User: The target is a bacterial DUF2442 domain-containing protein.

Target sequence: MNPRVKAVTPRDDYKLEITFTNGEVGLFDCSDLLSFGVFKEFQDIDYFKQARVENGTVVWPHEQDICPDTLYEDSQKIASPGHAERGSASDGQKARQRR

Starting nanobody: QLQLVETGGGLVKPGGSLRLSCVVSGFSISNYYMAWVRQAPGKELEWVSSINVYRGRTYYEDSVKGRFTISTDNAKNTLYLQMSSLKPEDTAVYYCARHRYGYSRDLELLDHWGQGTQVTVSS

Predicted structure:
């Protein structure tokens, strides 16, 4: 079973920085969702930034959520527990993490 | 090896009932929204219903509300669509599918599909 969400920090660029229960940190990009259905409301960045953790997943006040397995599987992992990353973690350094 | 297999289609008279099943392997349906989508002859794909087990939510397209019921048996990893009061316009191939993200009526966000099962409603 995939790890669940422990903490979330929504960013101004429509990405979620997610700490998972196994200590991994991932970056989940919501920008491709902004044209679809209930996710169109995320275009209001102040609304998007109201993301919260609920029962191991990420939810928003108007009942949007993202499937917890999708959050883990589709996140670009940028830190792992007990691992020293090659160089400092920084925005845009995805090529050295392979999944 | 994600696999979704629909069964339970067939020929039924108007006003009749059918129950469609979708047996899933390779992932747990309780961790996703799951959907039924249909395609009538010569028509575009149409979202029918979705269910989210982990939040207990169900959604229906307006023309099937009150006639169709989406449900799951999580122990069997199986999705169901109970159809009643069937009409000729319900004739279609019915697909089960998985939402990649959360609930959306946009079919582009469905990432895995079954092969479909034919439902024919005719007198």
């Amino acid at each position: 079973m995939n790890p669940r969400v422990k903490a979330v920090t929504p960013r101004d660029d429509y990405k979620l920085e997610i700490t998972f229960t196994n200590g991994e940190v991932g970056l989940f990009d919501c920008s491709d969702l902004l044209s679809f259905g209930v996710f169109k409301e995320f275009q209001d960045i102040d609304y998007f930034k109201q993301a919260r953790v609920e029962n191991g997943t990420v939810v928003w006040p108007h009942e949007q959520d993202i499937c917890p397995d999708t959050l883990y599987e589709d996140s670009q992992k940028i830190a792992s527990p007990g691992h020293a990353e090659r160089g400092s973690a920084s925005d845009g350094q995805k090529a050295r993490q392979r999944r | 090896q994600l696999q979704l297999v629909e069964t339970g289609g067939g020929l039924v008279k108007p006003g009749g009932s059918l129950r469609l099943s979708c047996v899933v392997s390779g992932f747990s349906i309780s961790n996703y929204y799951m959907a039924w989508v249909r395609q009538a002859p010569g028509k575009e794909l149409e979202w029918v219903s979705s269910i989210n087990v982990y939040r207990g939510r169900t959604y229906y397209e307006d023309s099937v509300k009150g006639r169709f019921t989406i449900s799951t048996d999580n122990a069997k990893n199986t999705l169901y669509l109970q159809m009643s009061s069937l009409k000729p316009e319900d004739t279609a191939v019915y697909y089960c599918a998985r939402h990649r993200y959360g609930y959306s009526r946009d079919l582009e966000l469905l990432d895995h599909w079954g092969q479909g099962t034919q439902v024919t409603v005719s007198s």

Advisor: All structures and outcomes here are computed, so each verdict rests on a predicted interface score rather than an experiment.

User: Numbering each chain sequentially, what does Y33A in the binder's CDR1 do?

Advisor: Y33 lies against the target's D65 and hydrogen-bonds to it. With alanine, the modelled interface improves, and this mutant becomes the reference. A33 only grazes target C67, but the binder gains hydrogen bonds from N52 to target D65 and from Y54 to the backbone of target C67. Removing the bulky ring may let CDR2 settle against this loop.

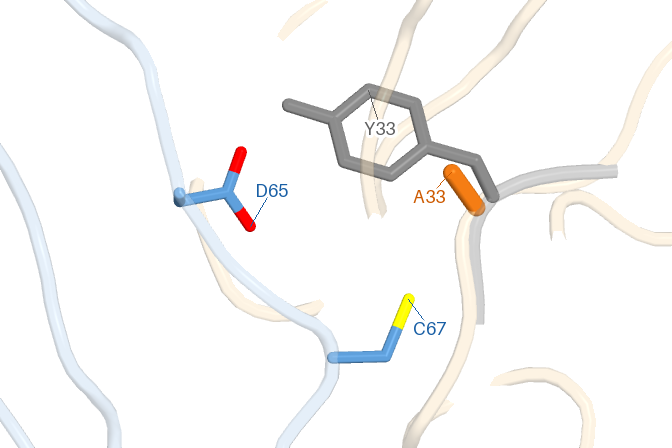
Y33A beside target D65 and C67, with the old side chain gray, the new one orange and target residues blue. Each close-up shows one of several predicted models, with close polar atoms joined by dashes; only those that persist from model to model count as bonds in the text.

User: What about Y101L in CDR3?

Advisor: Y101 sits among the target's F28, L33, F39 and T70, and shares a backbone hydrogen bond with its C67. The leucine mutant is a poorer predicted binder. It still reaches target F28, L33 and F39 and adds I66, but the backbone bond goes. The binder's Y54 also loses its hold on target D65, and R55 its bond to the backbone of target E63. Leucine probably fits this hydrophobic patch less well than a flat ring.

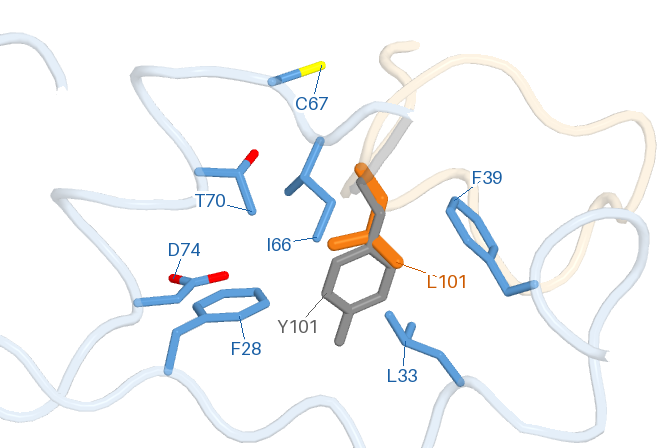
Y101L with target residues including F28, L33, F39 and I66.

User: And Y101S?

Advisor: This removes the same ring from the same hydrophobic patch. Predicted affinity falls, so Y101 stays. Serine keeps the backbone bond to target C67 and touches L33 and F39, but misses F28 and T70. Nearby, binder R100 swaps its salt bridge from target D74 to D32, and binder L109 picks up target L33. The backbone bond apparently cannot make up for so small a side chain.

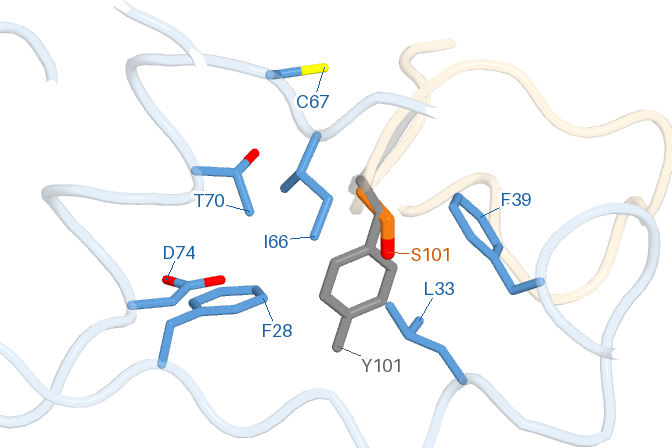
Y101S with target residues including F28, L33, F39 and C67.

User: How does Y32R in CDR1 fare?

Advisor: Y32 rests on the target's C67 and D69 and hydrogen-bonds to its E73. The mutant is superior by the score, making Y32R/Y33A the reference. Arginine preserves that packing, hydrogen-bonds to target T70 and forms a salt bridge with E73. A long, positively charged side chain likely suits this acidic helix, since its stem can pack while its tip pairs with a carboxylate.

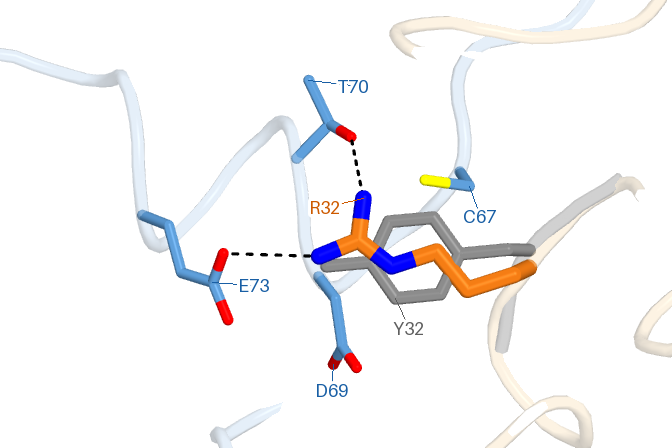
Y32R beside target C67, D69, T70 and E73.

User: What happens with G102S in CDR3?

Advisor: G102 lightly brushes the target's F39, D65, I66 and C67. Predicted affinity is about the same, and the reference keeps glycine. Serine contacts target D65 and hydrogen-bonds to it, while binder R55 loses a salt bridge with target E63. A small side chain seems to fit, with gain and loss perhaps cancelling.

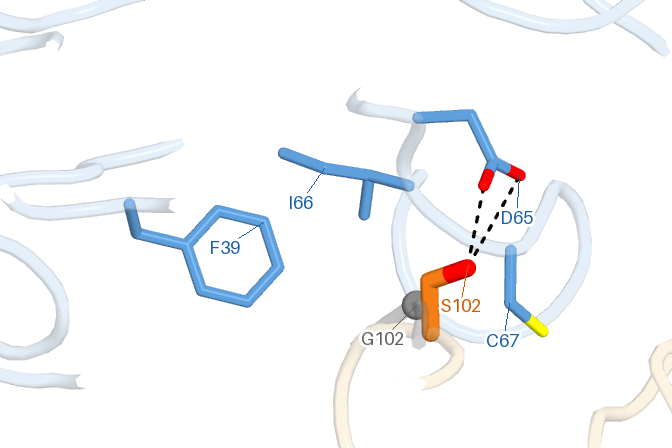
G102S beside target F39, D65, I66 and C67.

User: And R100K, in the same loop?

Advisor: R100 makes a backbone hydrogen bond to target T70 and a salt bridge with target D74. The mutant is about level by the score and is not carried forward. Lysine retains the backbone bond without the salt bridge, suggesting that this particular charge pair adds little.

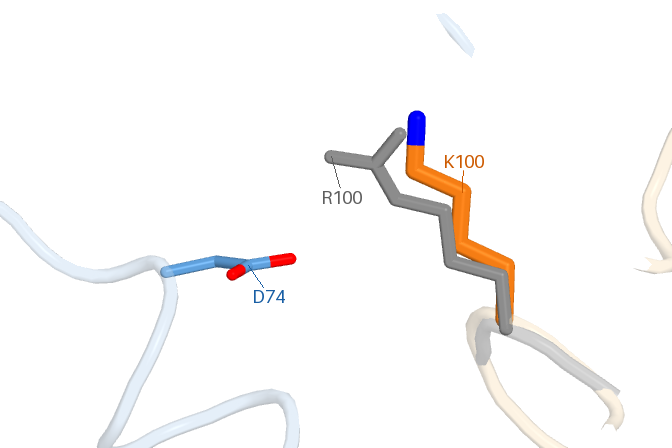
R100K beside target D74.

User: What does G102P do?

Advisor: It replaces the glycine that skims the target's F39 and its loop from D65 to C67. The modelled interface deteriorates sharply. Proline presses on target D65, I66 and C67, while binder Y101 loses its backbone bond to C67. Binder R32 trades packing on target C67 for a salt bridge with D69, binder R55 loses its bridge to target E63, and binder Y103 meets target V38. Proline's rigid backbone probably distorts CDR3 where it runs closest to the target.

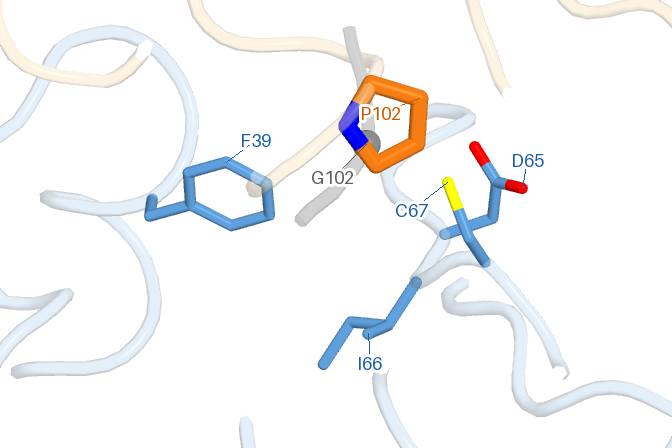
G102P beside target F39, D65, I66 and C67.

User: How about N31S in CDR1?

Advisor: N31 hydrogen-bonds to the target's R4 and leans on its D69. Predicted binding hardly changes, so N31 stays. Serine reproduces both contacts, although binder R32 comes away from target D69. Either small polar residue appears able to do this job.

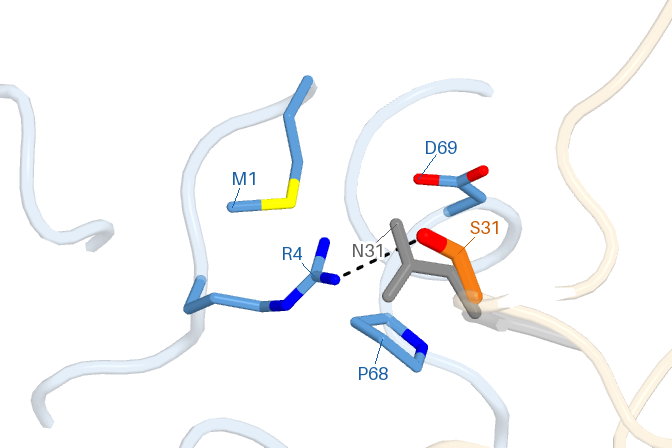
N31S beside target M1, R4, P68 and D69.

User: What comes of Y54F in CDR2?

Advisor: Y54 lies across the target's T57, D65, C67 and P68, with hydrogen bonds to D65 and the C67 backbone. This mutant is inferior by the score. Phenylalanine covers the same residues but makes neither bond, and binder R32 loses contact with target C67. Since the mutation removes only the hydroxyl, that group likely helps anchor CDR2.

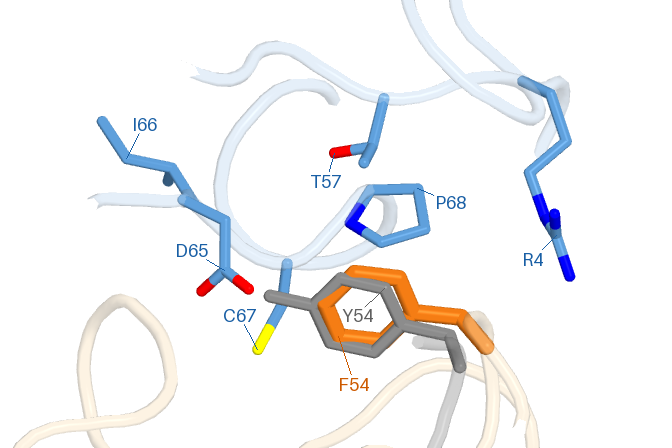
Y54F with target residues including T57, D65, C67 and P68.

User: And A33T, back in CDR1?

Advisor: In the reference, A33 has no lasting contact with the target. The modelled interface is essentially unchanged, and alanine is retained. Threonine makes no steady contact either, so the position seems to accept a modest side chain, though it prefers to be rid of tyrosine.

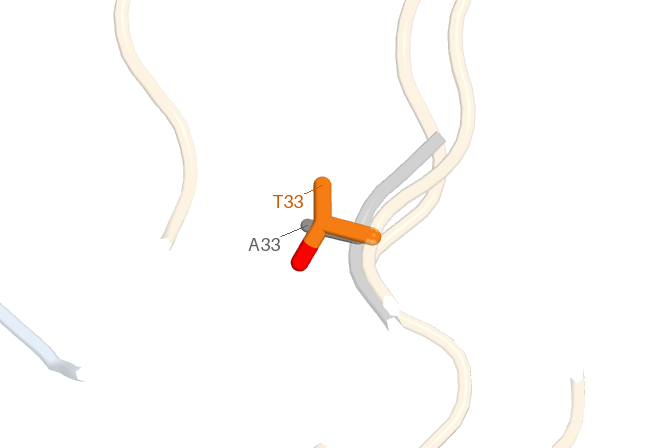
A33T, with no target residue near enough to draw.

User: What about S104M in CDR3?

Advisor: S104 touches the target's F39. Predicted affinity holds steady, and the reference stands. Methionine reaches target F36 as well as F39, but binder D106 loses its own contact with F36. One contact may simply be replacing another.

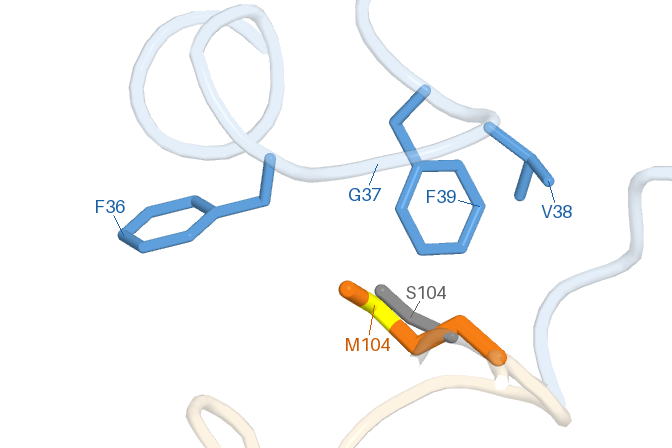
S104M beside target F36, G37, V38 and F39.

User: And S104I?

Advisor: The starting point is again serine against target F39. This mutant is neither a better nor a poorer predicted binder, so serine remains. Isoleucine spreads over target F36, G37, V38 and F39, and binder D106 again gives up F36. Wider hydrophobic contact from this position evidently brings no net benefit.

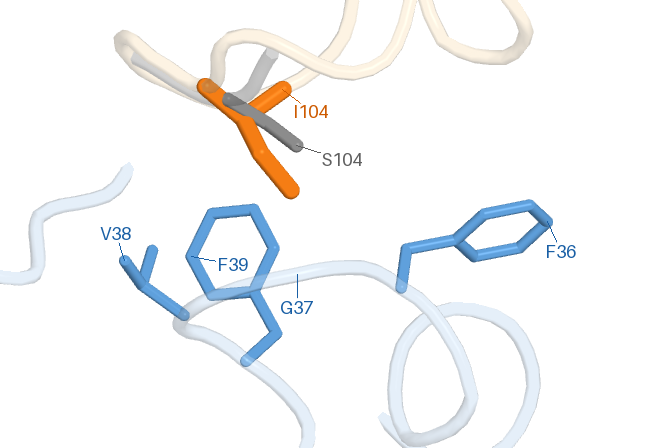
S104I beside target F36, G37, V38 and F39.

User: How does D106M, also in CDR3, turn out?

Advisor: D106 rests against the target's F36 and hydrogen-bonds to the backbone of its G37. With methionine, predicted affinity falls. The new side chain touches G37 but loses both the hydrogen bond and the F36 contact. Aspartate's short carboxylate probably secures this loop by accepting a bond from the backbone, something methionine does poorly.

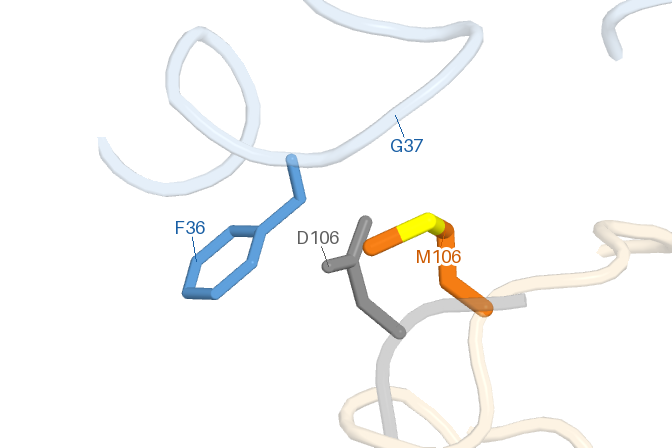
D106M beside target F36 and G37.

User: What is the effect of G102I?

Advisor: The glycine makes only glancing contact with target F39, D65, I66 and C67. The isoleucine mutant is a far poorer predicted binder. It packs against target V38, F39, Q64 and D65, while binder R32 leaves target C67 and both R55 and R57 of the binder lose their salt bridges to target E63. Given that serine is tolerated, a bulky, branched side chain likely crowds this spot and displaces neighbouring loops.

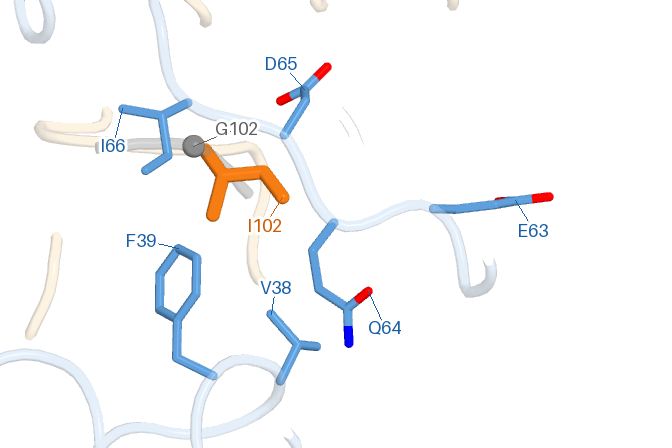
G102I with target residues including V38, F39, Q64 and D65.

User: What does N52S in CDR2 do?

Advisor: N52 hydrogen-bonds to the target's D65. Predicted affinity rises with serine, and the reference becomes Y32R/Y33A/N52S. S52 has no stable target contact, so the contacts do not explain the gain. A smaller residue might ease crowding around target D65, but that is conjecture.

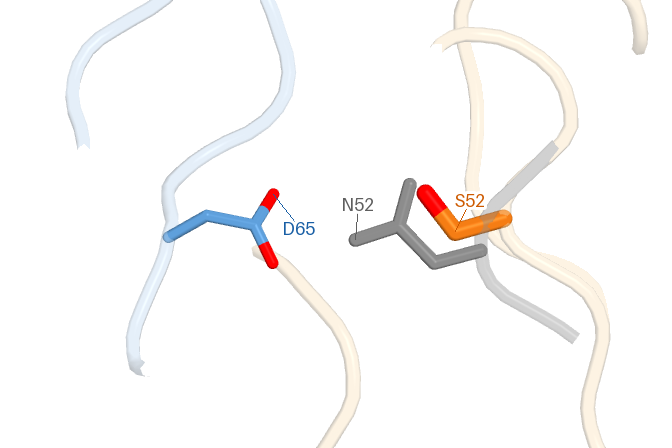
N52S beside target D65.

User: How about I29V in CDR1?

Advisor: I29 does not consistently touch the target. By the score, the mutant roughly ties with the reference and is not kept. Valine also stays out of contact, while binder R57 gains packing on target E63 and binder N31 loses it on target P68. These indirect shifts appear to matter little overall.

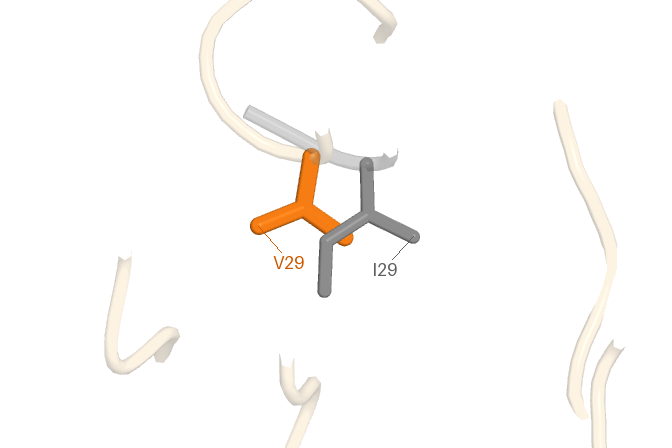
I29V, with no target residue close enough to show.

User: And Y101F in CDR3?

Advisor: In the current reference, Y101 contacts the target's F28, L33 and T70 and pairs backbone to backbone with its C67. Predicted binding is much the same, so tyrosine stays. Phenylalanine keeps F28, L33 and the backbone bond, exchanging T70 for F39, and binder R57 adds packing on target E63. Together with the leucine and serine mutants, this suggests that the aromatic ring matters here and the hydroxyl is dispensable.

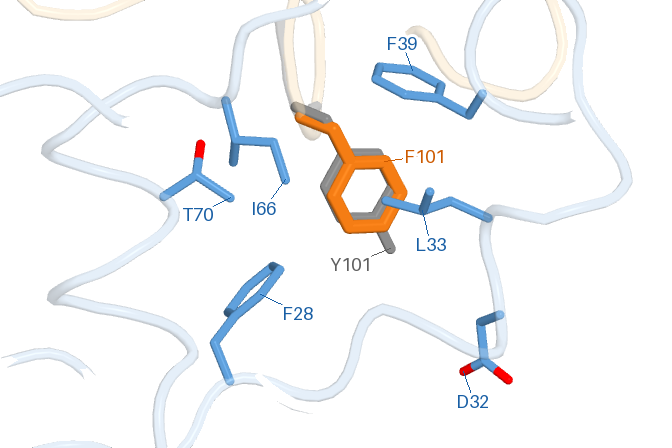
Y101F with target residues including F28, L33, F39 and T70.

User: What happens with R57H in CDR2?

Advisor: R57 forms a salt bridge with the target's E63. The modelled interface is about as good as before, and the reference is unchanged. Histidine makes no persistent target contact, which implies that this salt bridge contributes little by itself.

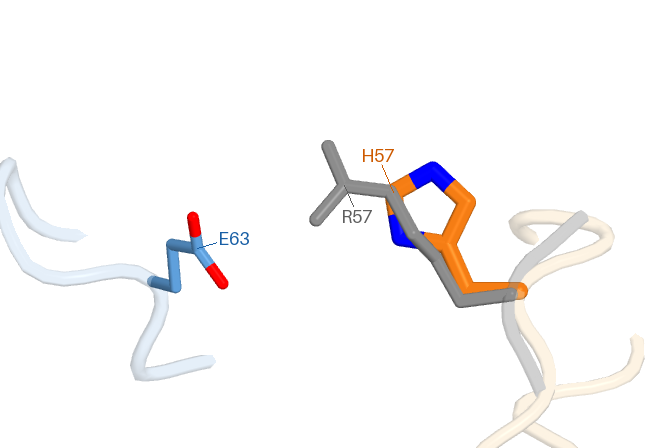
R57H beside target E63.

User: Which design comes out best overall?

Advisor: Y32R/Y33A/N52S is a far better predicted binder than the starting nanobody, and its interface is modelled with confidence.

Final sequence: QLQLVETGGGLVKPGGSLRLSCVVSGFSISNRAMAWVRQAPGKELEWVSSISVYRGRTYYEDSVKGRFTISTDNAKNTLYLQMSSLKPEDTAVYYCARHRYGYSRDLELLDHWGQGTQVTVSS

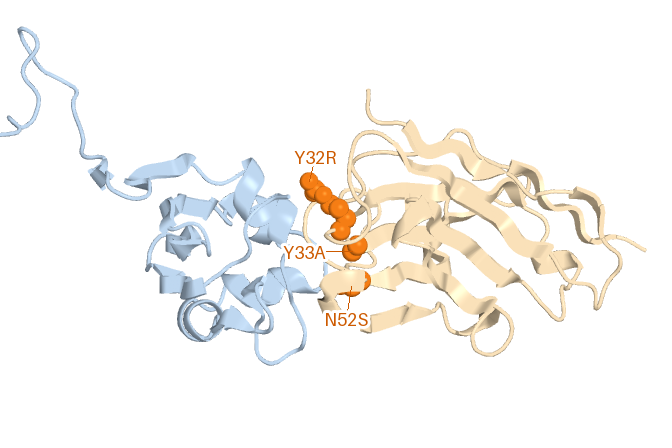
The final complex, with the target pale blue, the binder pale orange and the side chains changed by Y32R/Y33A/N52S as orange spheres.

User: What does this target want from a binder?

Advisor: The predictions favor anchors from all three binder loops. In CDR1, arginine at 32 complements the target's acidic helix around E73. In CDR2, tyrosine at 54 supplies both packing and hydrogen bonds to target D65 and C67. In CDR3, tyrosine or phenylalanine at 101 covers the hydrophobic patch around target F28 and L33, and aspartate is preferred to methionine at 106, beside target F36 and G37.

Around these anchors, the predictions favor small binder residues: alanine or threonine at 33, serine at 52, and glycine or serine at 102. The mutations tried at 29, 31, 57, 100 and 104 make little difference, even when they remove a salt bridge or add hydrophobic contact.

They argue against dropping the hydroxyl at 54, replacing the ring at 101 with leucine or serine, and above all putting a rigid or bulky residue such as proline or isoleucine at 102.